Scientist: The target is a PRD domain-containing protein from Fusobacterium: MKELLKDVQTRLKMSDEEFDMYLPDAEHTTKILKEEKIEFLPDFKLVFYAHMISLAKRLKEDIALDCGDDCPEDEVEREAIEVSEKIIIPLAEKYKRDLNRMEIVLAAIQLQLAMEMQKEN

The starting nanobody is: QVQLQESGGGLVQAGGSLRLSCAASGNLSLVVSSGWYRQAPGKEREFVASILLPGKTNYADSVKGRFTISRDNAKNTVYLQMNSLKPEDTAVYYCAVFKLSFDPSRPLYLYWGQGTQVTVSS

Co-folded model of the target and the binder:
Amino acid sequence: MKELLKDVQTRLKMSDEEFDMYLPDAEHTTKILKEEKIEFLPDFKLVFYAHMISLAKRLKEDIALDCGDDCPEDEVEREAIEVSEKIIIPLAEKYKRDLNRMEIVLAAIQLQLAMEMQKEN
Amino acid sequence: QVQLQESGGGLVQAGGSLRLSCAASGNLSLVVSSGWYRQAPGKEREFVASILLPGKTNYADSVKGRFTISRDNAKNTVYLQMNSLKPEDTAVYYCAVFKLSFDPSRPLYLYWGQGTQVTVSS
């Protein structure tokens, strides 16, 4: 985990001080993934944590993503949406932001990928 | 960069069948989903079907039981088998690919093909 988070920090070009502010959000994410028994393949794990740290920063800075008509909402099932909500709703509350449906969906497609890959175990 | 090329469209009688193909090329790392969307004149583009990287498929309710999405990984090609076609299926059909990104401002990129016309006559 520490080596993965160092890779995330490097890819996001964050200082140690800035990255340390988001470590609790990464720990929250890890806690929910463990409770839901979700594991990612290495490359997808790296991009997922990069996504979640970037999401935490967007919440702190009050920046909204806009997919327009290109949101993959129709491609994601309810189970993945529910896990995404378990992760993101507490983060939105922490940063005092309204829940952004697009953020829920963008994390959910990654969670669904991980869940589908695990069905072979 | 991902490039997508659709083929297989055309004119068909109601009740007929067509098979669309979408060949993908370029950098396909971190692709999570491939799929089909369609747009009829004067309407918004709508979801038709998708296939997730491990093989899970999803369909719009309007096409369930009539359309089948499949993938040939050796050819990097996604297919849409369309059976029991109706005039309401008339549209331009677009192949789409969702690819993950490390870009903090754009965590997901969507790539589109050029589209292929499907016309179903009554």
């Amino acid at each position: 985990m520490k080596e993965l988070l160092k890779d995330v920090q490097t890819r996001l070009k964050m200082s140690d001080e800035e990255f340390d502010m988001y470590l609790p959000d990464a720990e929250h994410t890890t806690k929910i993934l463990k409770e839901e028994k979700i594991e990612f393949l290495p490359d997808f794990k790296l991009v997922f944590y990069a996504h979640m740290i970037s999401l935490a920063k967007r919440l702190k800075e009050d920046i909204a993503l806009d997919c327009g008509d290109d949101c993959p909402e129709d491609e994601v099932e309810r189970e993945a949406i529910e896990v995404s909500e378990k992760i993101i709703i507490p983060l939105a509350e922490k940063y005092k932001r309204d829940l952004n449906r697009m953020e829920i969906v963008l994390a959910a497609i990654q969670l669904q990928l991980a869940m589908e890959m695990q069905k072979e175990n | 960069q991902v490039q997508l090329q659709e083929s297989g469209g055309g004119l068909v009688q109601a009740g007929g069948s067509l098979r669309l193909s979408c060949a993908a090329s370029g950098n396909l790392s971190l692709v999570v989903s491939s799929g089909w969307y369609r747009q009829a004149p004067g309407k918004e583009r709508e979801f038709v079907a998708s296939i997730l990287l491990p093989g899970k498929t999803n369909y719009a309710d309007s096409v369930k039981g009539r359309f089948t999405i499949s993938r040939d990984n050796a050819k990097n090609t996604v297919y849409l088998q369309m059976n029991s076609l109706k005039p309401e299926d008339t549209a331009v059909y677009y192949c789409a690919v969702f690819k993950l990104s490390f870009d903090p401002s754009r965590p997901l990129y969507l790539y589109w093909g050029q589209g292929t016309q499907v016309t179903v006559s009554s």

Colleague: All structures and binding outcomes here are computed, not measured.

Scientist: Is binding worse or better with S101Y in CDR3, numbering sequentially along the chain?

Colleague: Far worse, by prediction. Serine only grazes target V47, and tyrosine finds no steady partner. The contacts don't explain so large a drop.

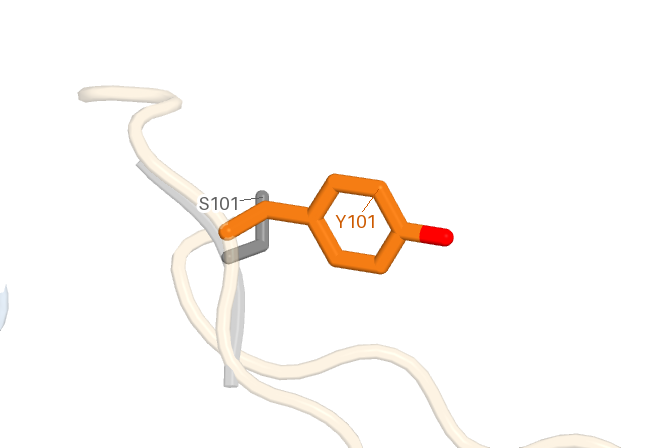
S101Y, with the old side chain gray and the new orange; target residues, otherwise blue, are too distant to appear. Dashes in these pictures mark polar contacts in a single prediction; the text counts only contacts that most of the models share.

Scientist: After F102W in CDR3, does binding go down?

Colleague: Yes, predicted binding falls. Both rings rest against target R11, L46 and V47, but tryptophan loses A50. The larger ring may fit this helical surface less well.

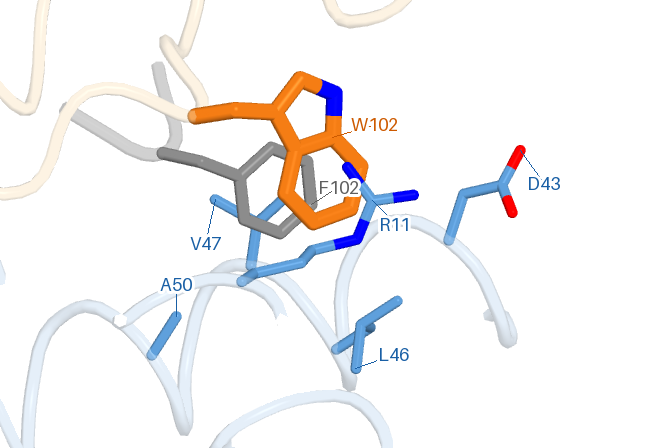
F102W beside target R11, D43, L46, V47 and A50.

Scientist: Does P54R in CDR2 reduce affinity?

Colleague: Yes, computed affinity decreases. Proline lies against target L113, E116 and M117, while arginine keeps only M117. A flexible, charged chain probably covers this largely nonpolar patch poorly.

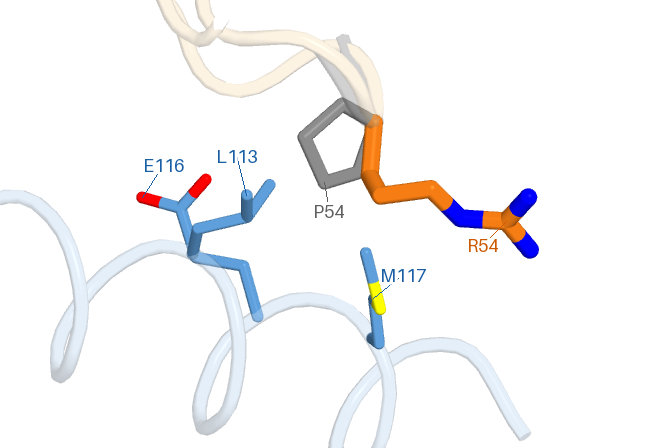
P54R beside target L113, E116 and M117.

Scientist: Suppose S50G/P107A were introduced. What would happen?

Colleague: Binding is expected to weaken greatly. In CDR2, glycine gives up most of serine's contact with target E75. In CDR3, alanine keeps target L65 but trades H51 for L106. Binder Y37 and F98 also lose E75. Neither substitution can be blamed alone.

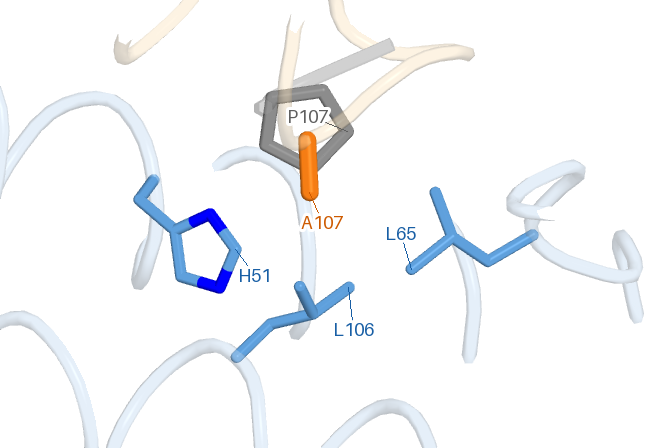
P107A beside target H51, L65 and L106.

Scientist: Is binding worse or better with N58Y in CDR2?

Colleague: Better, in the prediction. Asparagine hydrogen-bonds to the backbone of target E75; tyrosine lies across E75 and E77 and bonds to Q112. The broader packing may be what helps. Binder S50 also replaces Y37 in bonding to E75. This candidate becomes the working design.

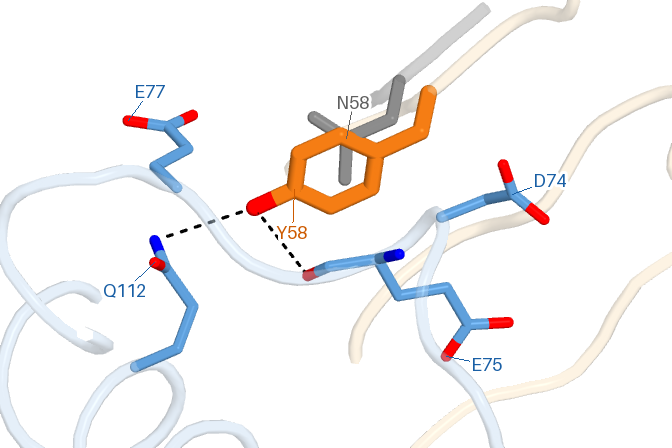
N58Y beside target D74, E75, E77 and Q112.

Scientist: With P104H added in CDR3, does binding fall?

Colleague: No, modelled binding stays level. Histidine retains the backbone hydrogen bond to target R58, adds one to the backbone of L12, and touches M14 and K57. The extra contacts bring no evident gain, so proline stays.

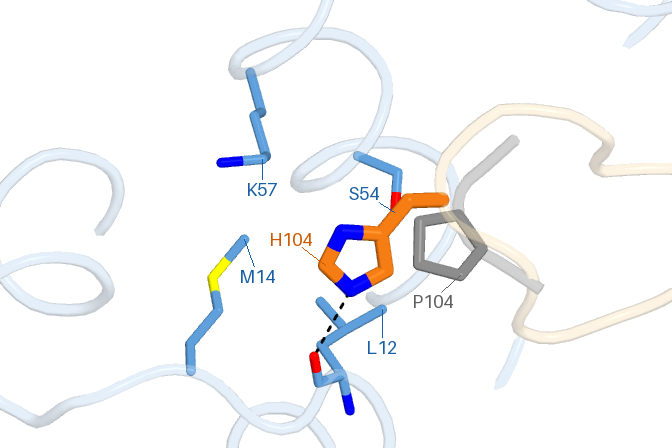
P104H beside target L12, M14, S54 and K57.

Scientist: Does S50P/Y58H in CDR2 reduce affinity?

Colleague: Yes, predicted affinity drops. Proline lacks the hydroxyl that bonds to target E75, while histidine keeps E75 but loses tyrosine's contacts with E77 and Q112. Binder L52 and L53 lose packing too. Either substitution could be responsible.

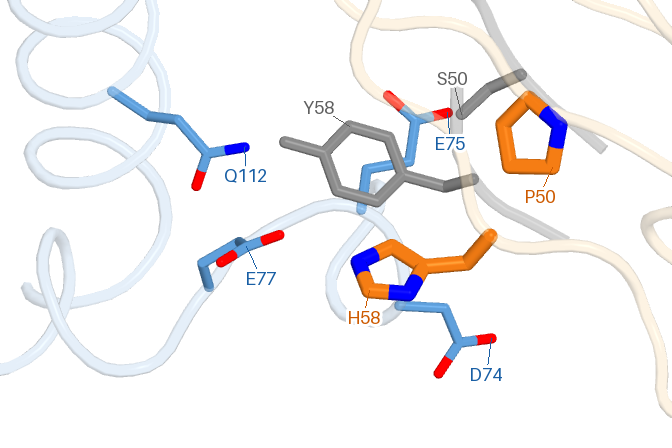
S50P/Y58H beside target D74, E75, E77 and Q112.

Scientist: What would happen with Y58T/L100F?

Colleague: A large loss of binding is predicted. Threonine gives up tyrosine's contacts and merely brushes target D74. In CDR3, phenylalanine keeps leucine's partners, target F44, V47 and Q110, and adds I109 and L113, but binder L53 and P54 lose L113. The ring may crowd its neighbours, though the two substitutions' effects can't be separated.

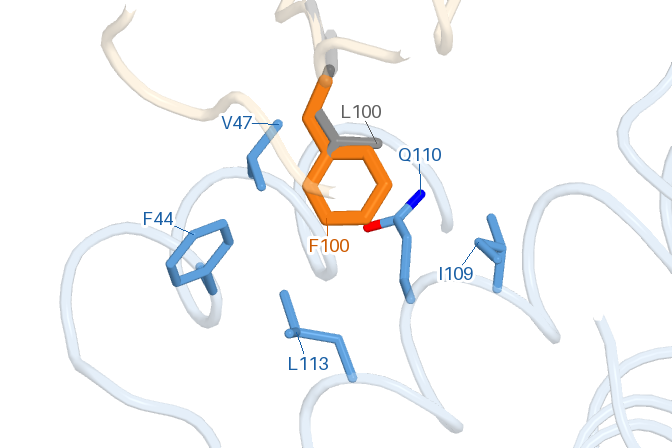
L100F beside target F44, V47, I109, Q110 and L113.

Scientist: Is binding worse or better with Y58M?

Colleague: Better, as modelled. Methionine still lies along target E75 and E77, without the Q112 hydrogen bond. Binder Y37 regains its bond to E75, and binder F47 and K56 add packing. A flexible chain perhaps lets its neighbours settle against this acidic stretch. The working design now carries M58.

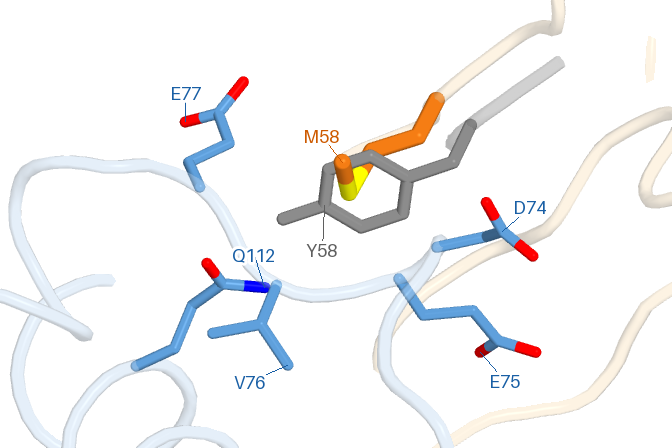
Y58M beside target D74, E75, V76, E77 and Q112.

Scientist: After L30S/S105I, does binding go down?

Colleague: Yes, predicted binding falls sharply. In CDR1, serine loses leucine's hold on target D43 and F44. In CDR3, position 105 goes from skimming target L65 to packing and backbone bonding with D66. Losing the leucine may outweigh that gain, but this pair cannot establish it.

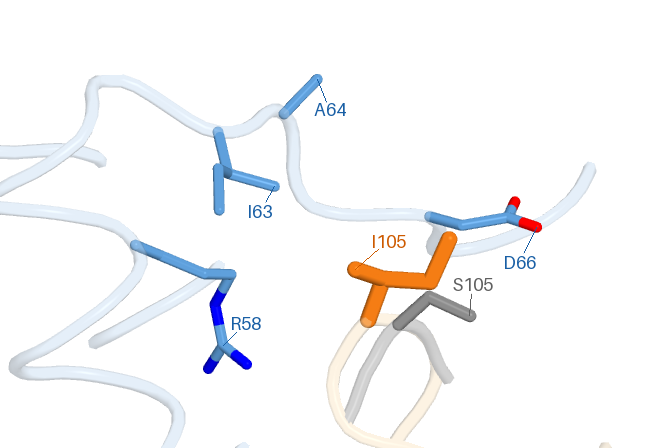
S105I beside target R58, I63, A64 and D66.

Scientist: Does L30N alone reduce affinity?

Colleague: Yes, computed affinity decreases greatly. Like serine, asparagine makes no lasting contact, and binder L53 also loses target F44 and L113. Both candidates suggest that the aromatic F44 needs a nonpolar partner here.

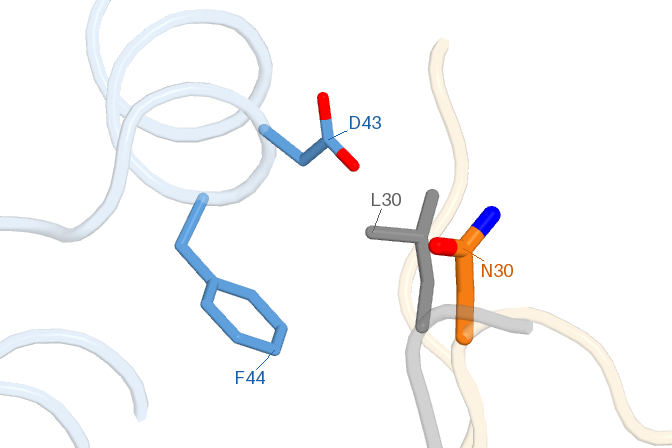
L30N beside target D43 and F44.

Scientist: Suppose K56R were introduced into CDR2?

Colleague: Binding is expected to weaken. Arginine keeps lysine's salt bridges to target E77 and E116, but loses the packing against E77 and sits near target K119. Repulsion between the positive charges may contribute.

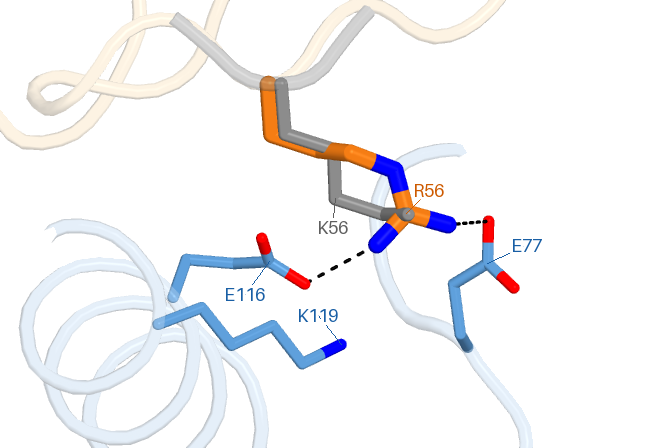
K56R beside target E77, E116 and K119.

Scientist: Is binding worse or better with P54R, now that M58 is present?

Colleague: Worse again, by prediction. Arginine forms a salt bridge with target E120 and keeps M117, but both it and binder L52 lose L113 and E116. The charge pair apparently doesn't repay the lost packing.

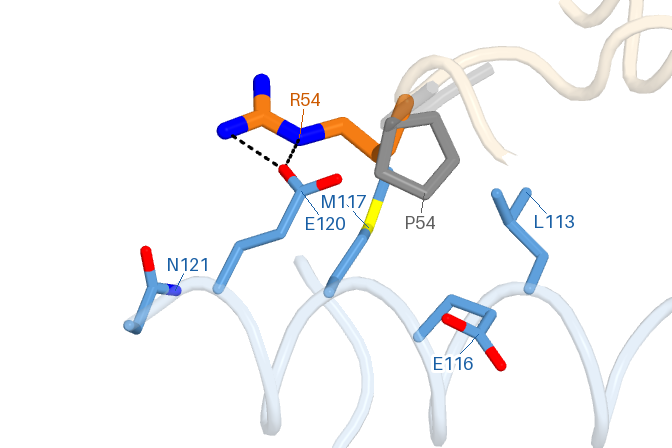
P54R beside target L113, E116, M117, E120 and N121.

Scientist: After F98R/S101T in CDR3, does binding drop?

Colleague: No, predicted binding rises instead. Phenylalanine rests against target D70, C71, P72 and E75. Arginine keeps P72, hydrogen-bonds to the D70 backbone and forms a salt bridge with E75, although binder Y37 loses its bond to E75 and binder K56 its bridge to E116. Threonine, like serine, only grazes target V47. A positive charge suits this acidic region, making arginine the plausible contributor, but no candidate isolates it. Both substitutions join the working design.

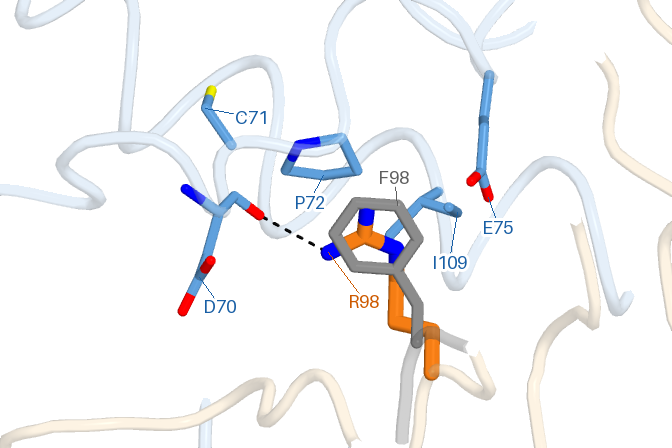
F98R beside target D70, C71, P72, E75 and I109.

Scientist: Does P54Y reduce affinity?

Colleague: No, modelled affinity seems steady. Tyrosine trades target E116 for L41 and keeps L113 and M117. Unlike arginine, it still covers L113, which may be why it is tolerated. Proline stays.

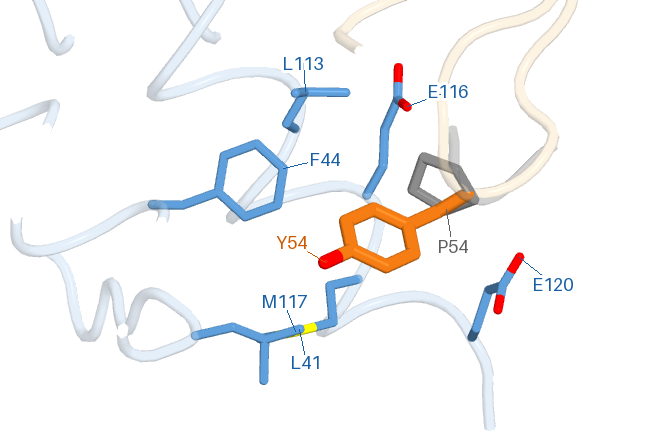
P54Y beside target L41, F44, L113, E116, M117 and E120.

Scientist: What would R106L in CDR3 do?

Colleague: Little change in binding is predicted. Arginine's salt bridge to target D70 disappears, and leucine finds no stable partner. That bridge seems dispensable, perhaps because water competes for the charges. The working design keeps arginine.

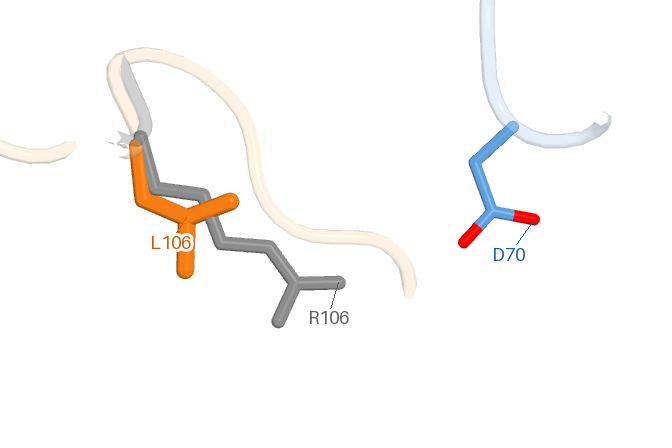
R106L beside target D70.

Scientist: Is binding worse or better with M58H?

Colleague: Neither; it is about unchanged in the prediction. Histidine preserves the packing against target E75 and E77 and adds a hydrogen bond to E77. This hints that the S50P/Y58H loss involves the proline or the different surrounding residues. Methionine stays.

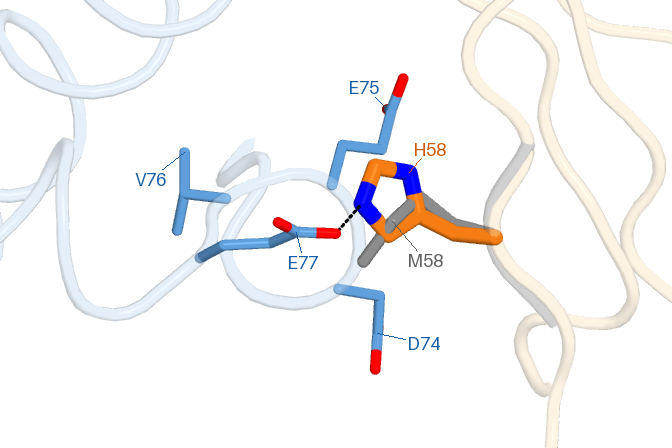
M58H beside target D74, E75, V76 and E77.

Scientist: Which design is best overall?

Colleague: The one carrying N58M/F98R/S101T. It is predicted to bind far better than the start, with a confidently modelled interface: QVQLQESGGGLVQAGGSLRLSCAASGNLSLVVSSGWYRQAPGKEREFVASILLPGKTMYADSVKGRFTISRDNAKNTVYLQMNSLKPEDTAVYYCAVRKLTFDPSRPLYLYWGQGTQVTVSS

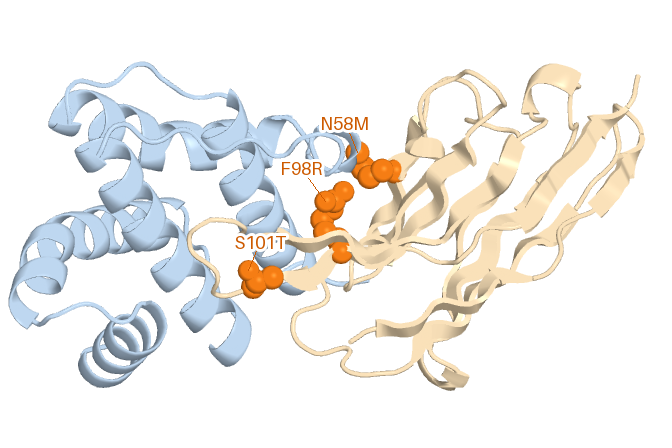
The final complex, with the target pale blue, the binder pale orange and N58M/F98R/S101T as orange spheres.

Scientist: What does this target want from a binder?

Colleague: The predictions favor nonpolar cover for its helices: binder L30, L53 and L100 around target F44, binder F102 against target V47 and A50, and binder L52 with proline or tyrosine at 54 over target L113. Along the acidic stretch from target D70 to E77, they favor lysine at binder position 56, arginine at 98, seen only alongside T101, and methionine or histidine at 58, spanning target E75 and E77.

They disfavor small polar residues at binder position 30, arginine at 54 or 56, tyrosine at 101 and tryptophan at 102, as well as the pairs S50G/P107A, S50P/Y58H and Y58T/L100F. Extra contacts alone are not enough: the favored designs keep the nonpolar packing while complementing the acidic stretch in shape and charge.